Q: A tryptophan sits in a loop at the edge of this target site, and large exposed aromatic residues often matter in binding. What is the protein, and what is being designed against it?

A: The target is a MIP18 family-like domain-containing protein from Bacteria, and the binder is a minibinder of 66 residues. Everything here is computed, not measured: a model generates each interface, and scoring that interface gives the predicted effect on binding.

Q: Then here are the two starting sequences.
Target: MPPARPKKEEIEMTTTLITKEQIMDALKPIQDPELSIGIVDLGLIYDAKFDESTKKIIVEMTLTSPGCPVGPQLMAAVHTKAAGIPGVSDAEVKLVWTPKWDPKIMASEEAKDQLGIF
Starting binder: GPSYAELVRIYDQFFALAVKENISLQMFDERYEANREWVAAEMAANLDDLEKIYERRRAELEAQQQ
Where does that tryptophan fit in?

A: It is the target's Trp97. In the starting model, the binder's Leu17 and Glu21, both on helix 1, lie against it, and Glu21 also hydrogen-bonds to it. Further along helix 1, Ile10, Tyr11 and Phe14 cover a target helix that includes Pro72, Met75 and Ala76. The binder's helix 2 faces the target loop from Pro66 to Pro69.

Q: The first mutant has tyrosine in place of Glu21 and aspartate in place of Glu6. What do the old residues do?

A: Glu21 contacts and hydrogen-bonds to the target's Trp97. Glu6, near the start of helix 1, rests on His79 but has a like charge, Asp90, close by. The mutant is predicted to bind worse, so the starting design stays in place. The model gives no reliable placement for either new side chain. Tyrosine gives up the negative charge at 21, while aspartate keeps it at 6 on a shorter side chain; the pair can't show which edit matters more.

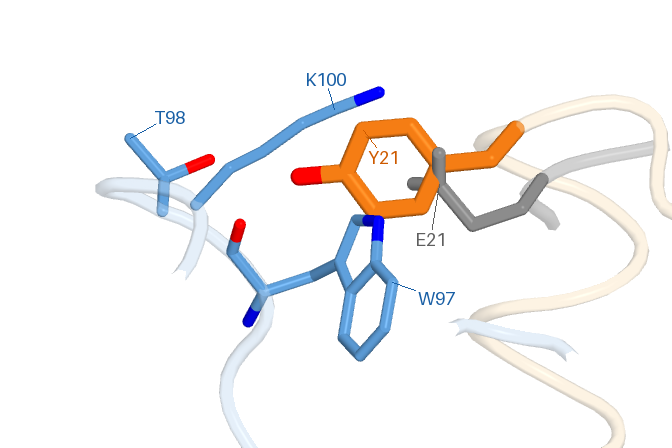
Close-up of tyrosine in place of Glu21, laid onto the earlier design's pose, with the old side chain gray, the new one orange and the target's Trp97, Thr98 and Lys100 blue. In every panel, a dashed line is a polar contact in that particular model; the description keeps to bonds found in a majority of the models.

Q: Next, glutamine in place of Arg31, at the start of helix 2?

A: Arg31 lies against the target's Pro66 and Gly67. With glutamine there, predicted binding is improved, and this becomes the best design so far. Gln31 still touches Gly67 and now hydrogen-bonds to the backbone of Pro66 and Gly67. As this is a single edit, the gain belongs to it. A likely reason is that a neutral amide suits the exposed backbone of this loop better than a full positive charge.

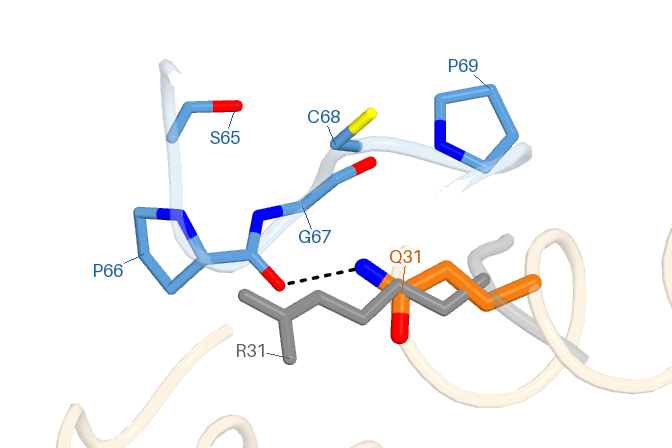
Close-up of glutamine in place of Arg31, with the target's Ser65, Pro66, Gly67, Cys68 and Pro69.

Q: What about tryptophan in place of that Gln31, together with asparagine in place of Gln13 and glutamate in place of Ala45?

A: Gln31 has the loop contacts just described. Gln13, mid-helix 1, touches the target's Met75 and Leu95 and hydrogen-bonds to the backbone of Val93 and Leu95. Ala45, on helix 3, has no steady contact. The mutant is strongly disfavored by the calculation and is dropped. Its interface can't be read with confidence. Tryptophan loses the amide at 31 and asparagine is shorter at 13, so either could weaken the backbone hydrogen bonds, but the edits aren't separated.

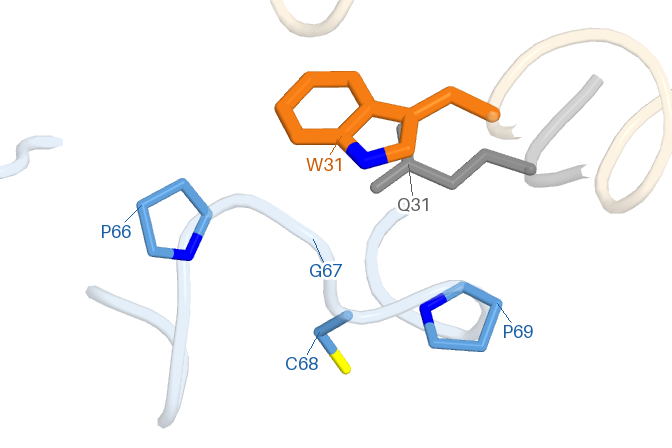
Close-up of tryptophan in place of Gln31, with the target's Pro66, Gly67, Cys68 and Pro69.

Q: The next mutant changes helix 3 only: serine in place of Asp49 and lysine in place of Glu60. Do those residues meet the target?

A: Neither does, before or after the edits. Even so, the mutant is more likely to bind, by the model, and both edits are carried forward. The contacts don't explain the gain. The pair makes the binder less negatively charged, which may help indirectly, but that is a guess, and the credit can't be divided.

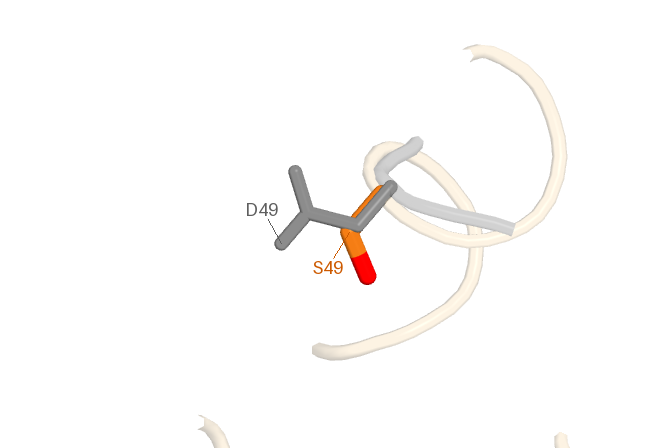
Close-up of serine in place of Asp49, with no target residue close enough to be drawn.

Q: Now methionine in place of Leu17, glutamine in place of Glu21 and proline in place of Met27?

A: In the best design so far, Leu17 sits among the target's Pro66, Leu95 and Trp97. Glu21 touches Pro66 and Trp97, hydrogen-bonds to Trp97 and forms a salt bridge with Lys100. Met27, on helix 2, touches Gly67. The triple edit is predicted to impair binding severely, so it goes no further. No dependable new contacts emerge. Glutamine has no charge to offer Lys100, and proline tends to disrupt helices; either may contribute, as may the change at 17.

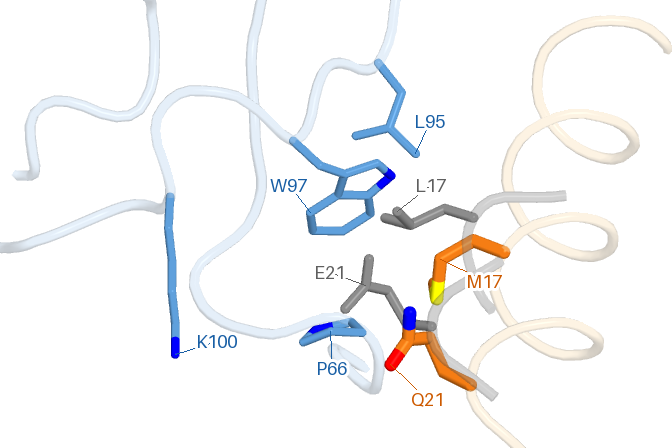
Close-up of methionine in place of Leu17 and glutamine in place of Glu21, with the target's Pro66, Leu95, Trp97 and Lys100.

Q: Tryptophan in place of Ile10, with serine in place of Glu21?

A: Ile10 is a greasy contact on helix 1, set against the target's Pro72, Met75 and Ala76. Glu21 has the same roles as before. Predicted binding is greatly reduced, and the best design so far is kept. The model can't place the new side chains reliably. Tryptophan may be too bulky for the space isoleucine fills, but serine also removes the charge at 21, so the blame is shared.

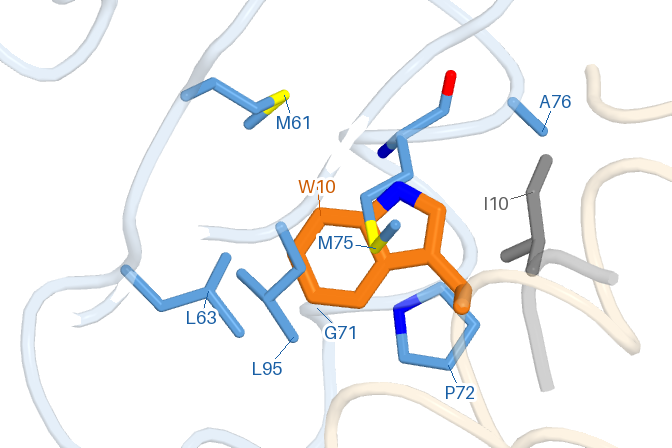
Close-up of tryptophan in place of Ile10, laid onto the earlier design's pose, with the target's Met61, Leu63, Gly71, Pro72, Met75, Ala76 and Leu95.

Q: Then a mutant with tryptophan in place of both Tyr11 and Leu17, and threonine in place of Trp38. What do those three touch?

A: Tyr11 meets the target's Pro72. Leu17 meets Pro66, Leu95 and Trp97. Trp38, on helix 2, covers Pro72, Gln73 and Ala76. This mutant is far less likely to bind, by the model, and is set aside. Here the new contacts can be seen: Trp11 keeps Pro72, and Trp17 gains Leu63 and Ser65 while keeping its old partners. But Thr38 touches nothing steadily, Phe14 loses Cys68, and Glu21 loses Trp97 altogether. The bulk of Trp17 may disturb its neighbors, so more contact at one position needn't mean a better interface.

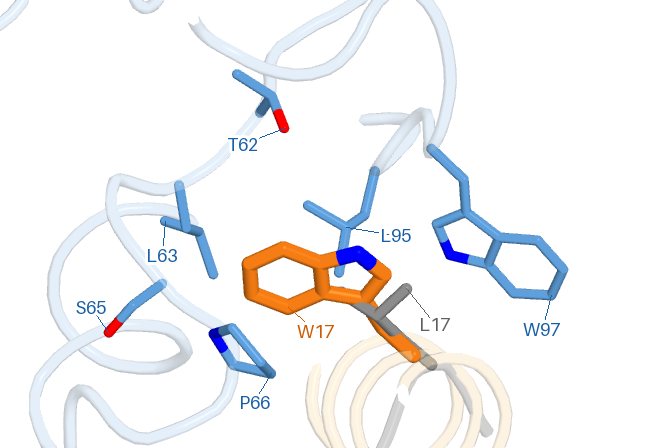
Close-up of tryptophan in place of Leu17, with the target's Thr62, Leu63, Ser65, Pro66, Leu95 and Trp97.

Q: Histidine in place of Ile10, with nothing else changed?

A: Ile10 still has Pro72, Met75 and Ala76 of the target around it. The single edit is predicted to make binding much worse, so isoleucine stays. The histidine has no trustworthy placement. The likely cause is polarity: histidine is a poor replacement for a purely greasy side chain beside methionine, alanine and proline.

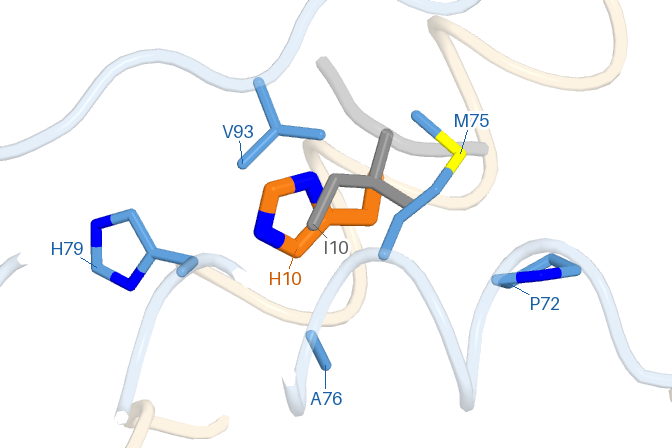
Close-up of histidine in place of Ile10, with the target's Pro72, Met75, Ala76, His79 and Val93.

Q: On helix 2, glutamine in place of Asn35 and phenylalanine in place of Trp38?

A: Asn35 hydrogen-bonds to the backbone of the target's Pro69 and touches Pro72. Trp38 spans Pro72, Gln73 and Ala76. The calculation disfavors this mutant by a wide margin, and neither edit is kept. The new interface is too uncertain to read. Glutamine is longer than asparagine and may not fit the same hydrogen bond, though the change at 38 could matter as much.

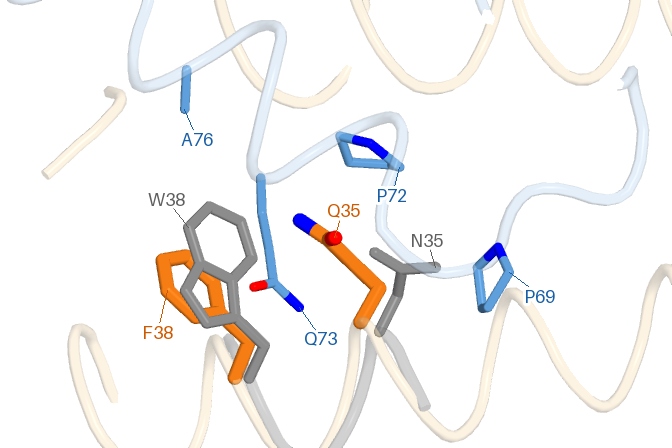
Close-up of phenylalanine in place of Trp38 and glutamine in place of Asn35, laid onto the earlier design's pose, with the target's Pro69, Pro72, Gln73 and Ala76.

Q: Methionine in place of Leu17 again, now with tyrosine in place of Ile23 and phenylalanine in place of Gln31?

A: Leu17 and Gln31 have the contacts already described, and Ile23, in the loop between helices 1 and 2, touches the target's Pro66. Binding is predicted to suffer heavily, and the best design so far is unchanged. None of the three new side chains has a clear position. Phenylalanine can't replace the hydrogen bonds of Gln31, which is a plausible part of the loss.

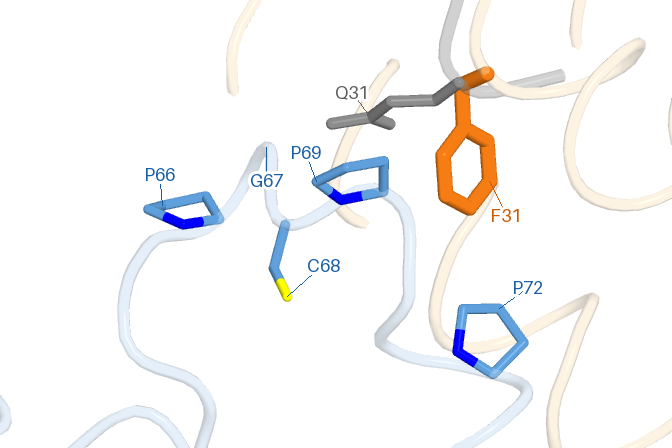
Close-up of phenylalanine in place of Gln31, with the target's Pro66, Gly67, Cys68, Pro69 and Pro72.

Q: Leucine in place of Gln31, with glycine in place of Pro2?

A: Pro2, in the loop before helix 1, rests on the target's Ala76 and His79, while Gln31 holds the Pro66 and Gly67 backbone. Predicted binding drops sharply, and both edits are rejected. No new contact can be trusted. Leucine lacks the amide, and glycine lacks the side chain that Pro2 places on the target; the two effects can't be told apart.

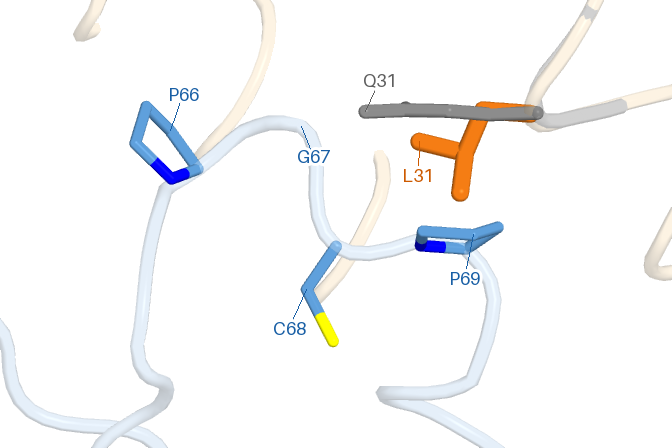
Close-up of leucine in place of Gln31, laid onto the earlier design's pose, with the target's Pro66, Gly67, Cys68 and Pro69.

Q: Now tyrosine in place of Trp38, with proline in place of Ala44 and histidine in place of Arg57, both on helix 3?

A: Trp38 touches the target's Pro72, Gln73 and Ala76; Ala44 and Arg57 have no steady contact. This mutant is predicted to bind better, and all three edits enter the best design so far. Tyr38 touches only Gln73, and positions 44 and 57 still touch nothing steadily. The contacts therefore don't explain the gain, and no single edit can claim it.

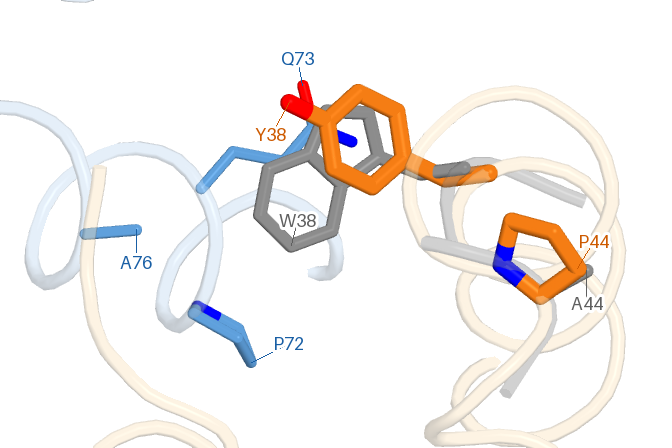
Close-up of tyrosine in place of Trp38 and proline in place of Ala44, with the target's Pro72, Gln73 and Ala76.

Q: Arginine in place of Glu6, valine in place of Leu17 and phenylalanine in place of Tyr38?

A: Glu6 now hydrogen-bonds to the target's His79 as well as touching it, with Asp90 still nearby. Leu17 keeps its three partners, and Tyr38 touches Gln73. The mutant is predicted to bind far worse and is not carried forward. Its contacts can't be resolved. Arginine would bring an opposite charge to Asp90, yet any benefit doesn't rescue the mutant. Valine is smaller than leucine and may fill less of the space near Trp97, but that remains one possibility among three edits.

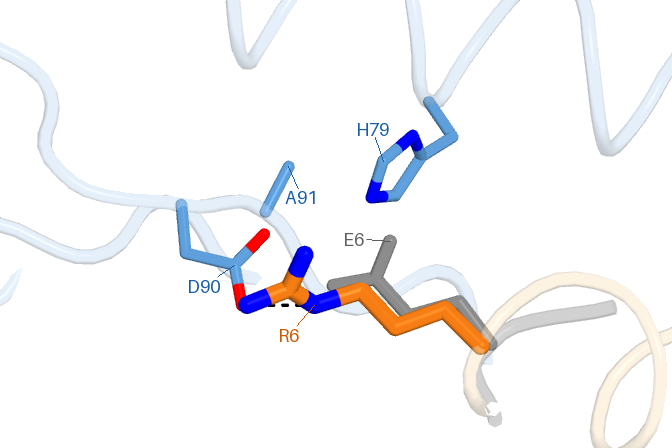
Close-up of arginine in place of Glu6, with the target's His79, Asp90 and Ala91.

Q: Isoleucine in place of Leu7, alone?

A: Leu7, on helix 1, only grazes the target's Ala76. Predicted binding is essentially unchanged, so the best design so far keeps leucine. Ile7 grazes Ala76 in the same way. The two side chains are equally greasy and alike in size, which fits the flat result.

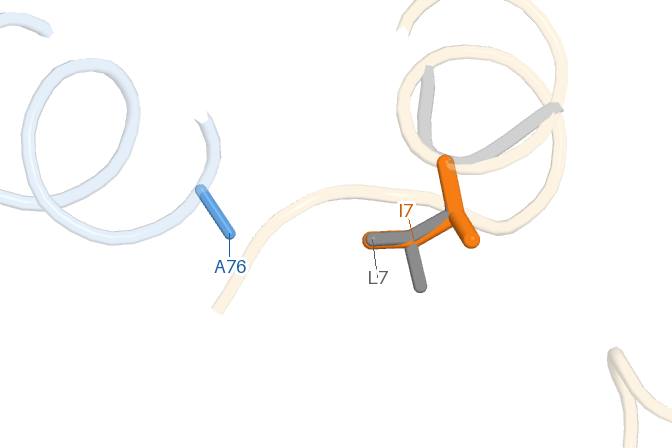
Close-up of isoleucine in place of Leu7, with the target's Ala76.

Q: Proline in place of Gly1, isoleucine in place of Glu6 and lysine in place of Glu21?

A: Gly1 has only a marginal contact with the target's Thr80. Glu6 touches and hydrogen-bonds to His79, and Glu21 touches Pro66 and Trp97 with a hydrogen bond to Trp97. The calculation counts heavily against the mutant, and it is discarded. Ile6 still touches His79 and Lys21 still touches Pro66 and Trp97, but both hydrogen bonds are gone, and Pro2 loses His79. Lost polar contacts may explain part of the drop, though the edits aren't isolated.

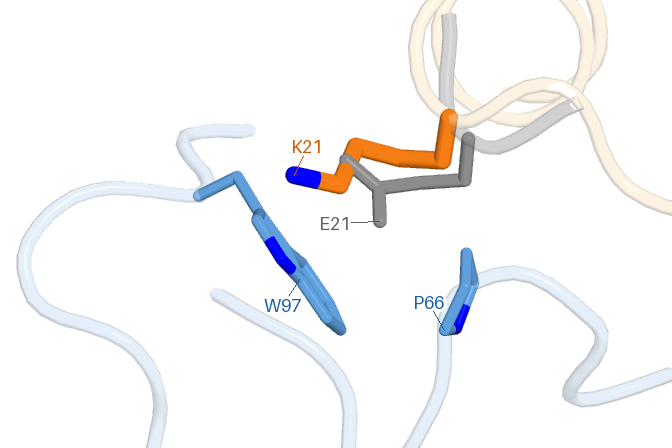
Close-up of lysine in place of Glu21, with the target's Pro66 and Trp97.

Q: And glutamate in place of Ile10, as a single edit?

A: Ile10 is still packed against Pro72, Met75 and Ala76 of the target. Glutamate there is predicted to impair binding badly, so isoleucine remains. The model offers no firm placement for it. A charged side chain probably pays too high a price in such greasy surroundings.

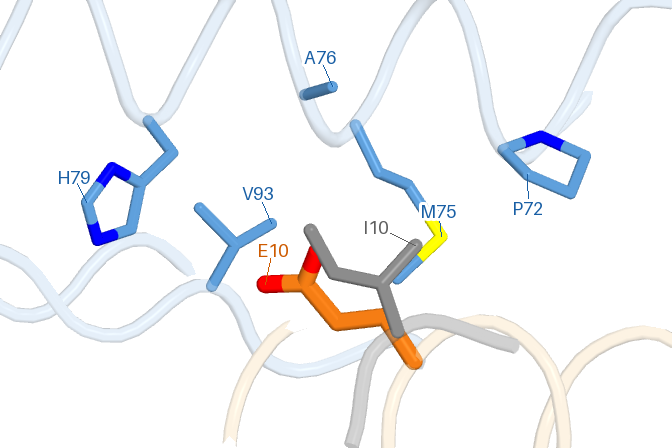
Close-up of glutamate in place of Ile10, with the target's Pro72, Met75, Ala76, His79 and Val93.

Q: Which design comes out on top, then?

A: The one carrying glutamine at 31, tyrosine at 38, proline at 44, serine at 49, histidine at 57 and lysine at 60. It is predicted to bind far better than the starting design, with a confidently modelled interface, though whether it really binds is unknown.
Final binder: GPSYAELVRIYDQFFALAVKENISLQMFDEQYEANREYVAAEMPANLDSLEKIYERHRAKLEAQQQ

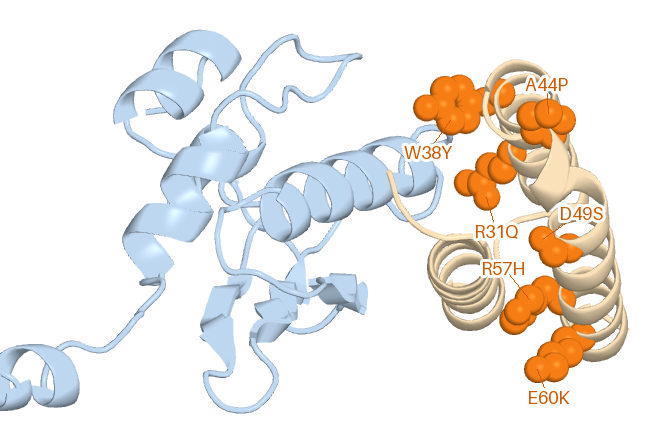
The whole final complex, with the target pale blue, the binder pale orange and the side chains that differ from the start as orange spheres.

Q: What does this target want from a binder?

A: The clearest lesson is at position 10. The predictions favor isoleucine against the target's Pro72, Met75 and Ala76; histidine and glutamate each fail there alone, and tryptophan fares badly in company. At 31, they favor a neutral side chain that can hydrogen-bond to the Pro66 and Gly67 backbone. Glutamine beats arginine in a direct comparison, while tryptophan, phenylalanine and leucine appear only in mutants that do much worse.

Other advice is less certain, because the edits came together. Near Trp97, the predictions favor keeping leucine at 17 and glutamate at 21, since every mutant that changes either one scores worse. The same caution covers Glu6 by His79, Gln13 by the Val93 and Leu95 backbone, and Asn35 by Pro69. At 38, tyrosine belongs to an improved mutant, while threonine and phenylalanine appear only in poor ones. Position 7 tolerates a swap between leucine and isoleucine.

Away from the interface, some helix 3 edits accompany predicted gains that contacts can't explain. What to avoid, by these predictions, is polarity or charge at 10, loss of the amide at 31, and the assumption that a bigger side chain with more contacts must bind better.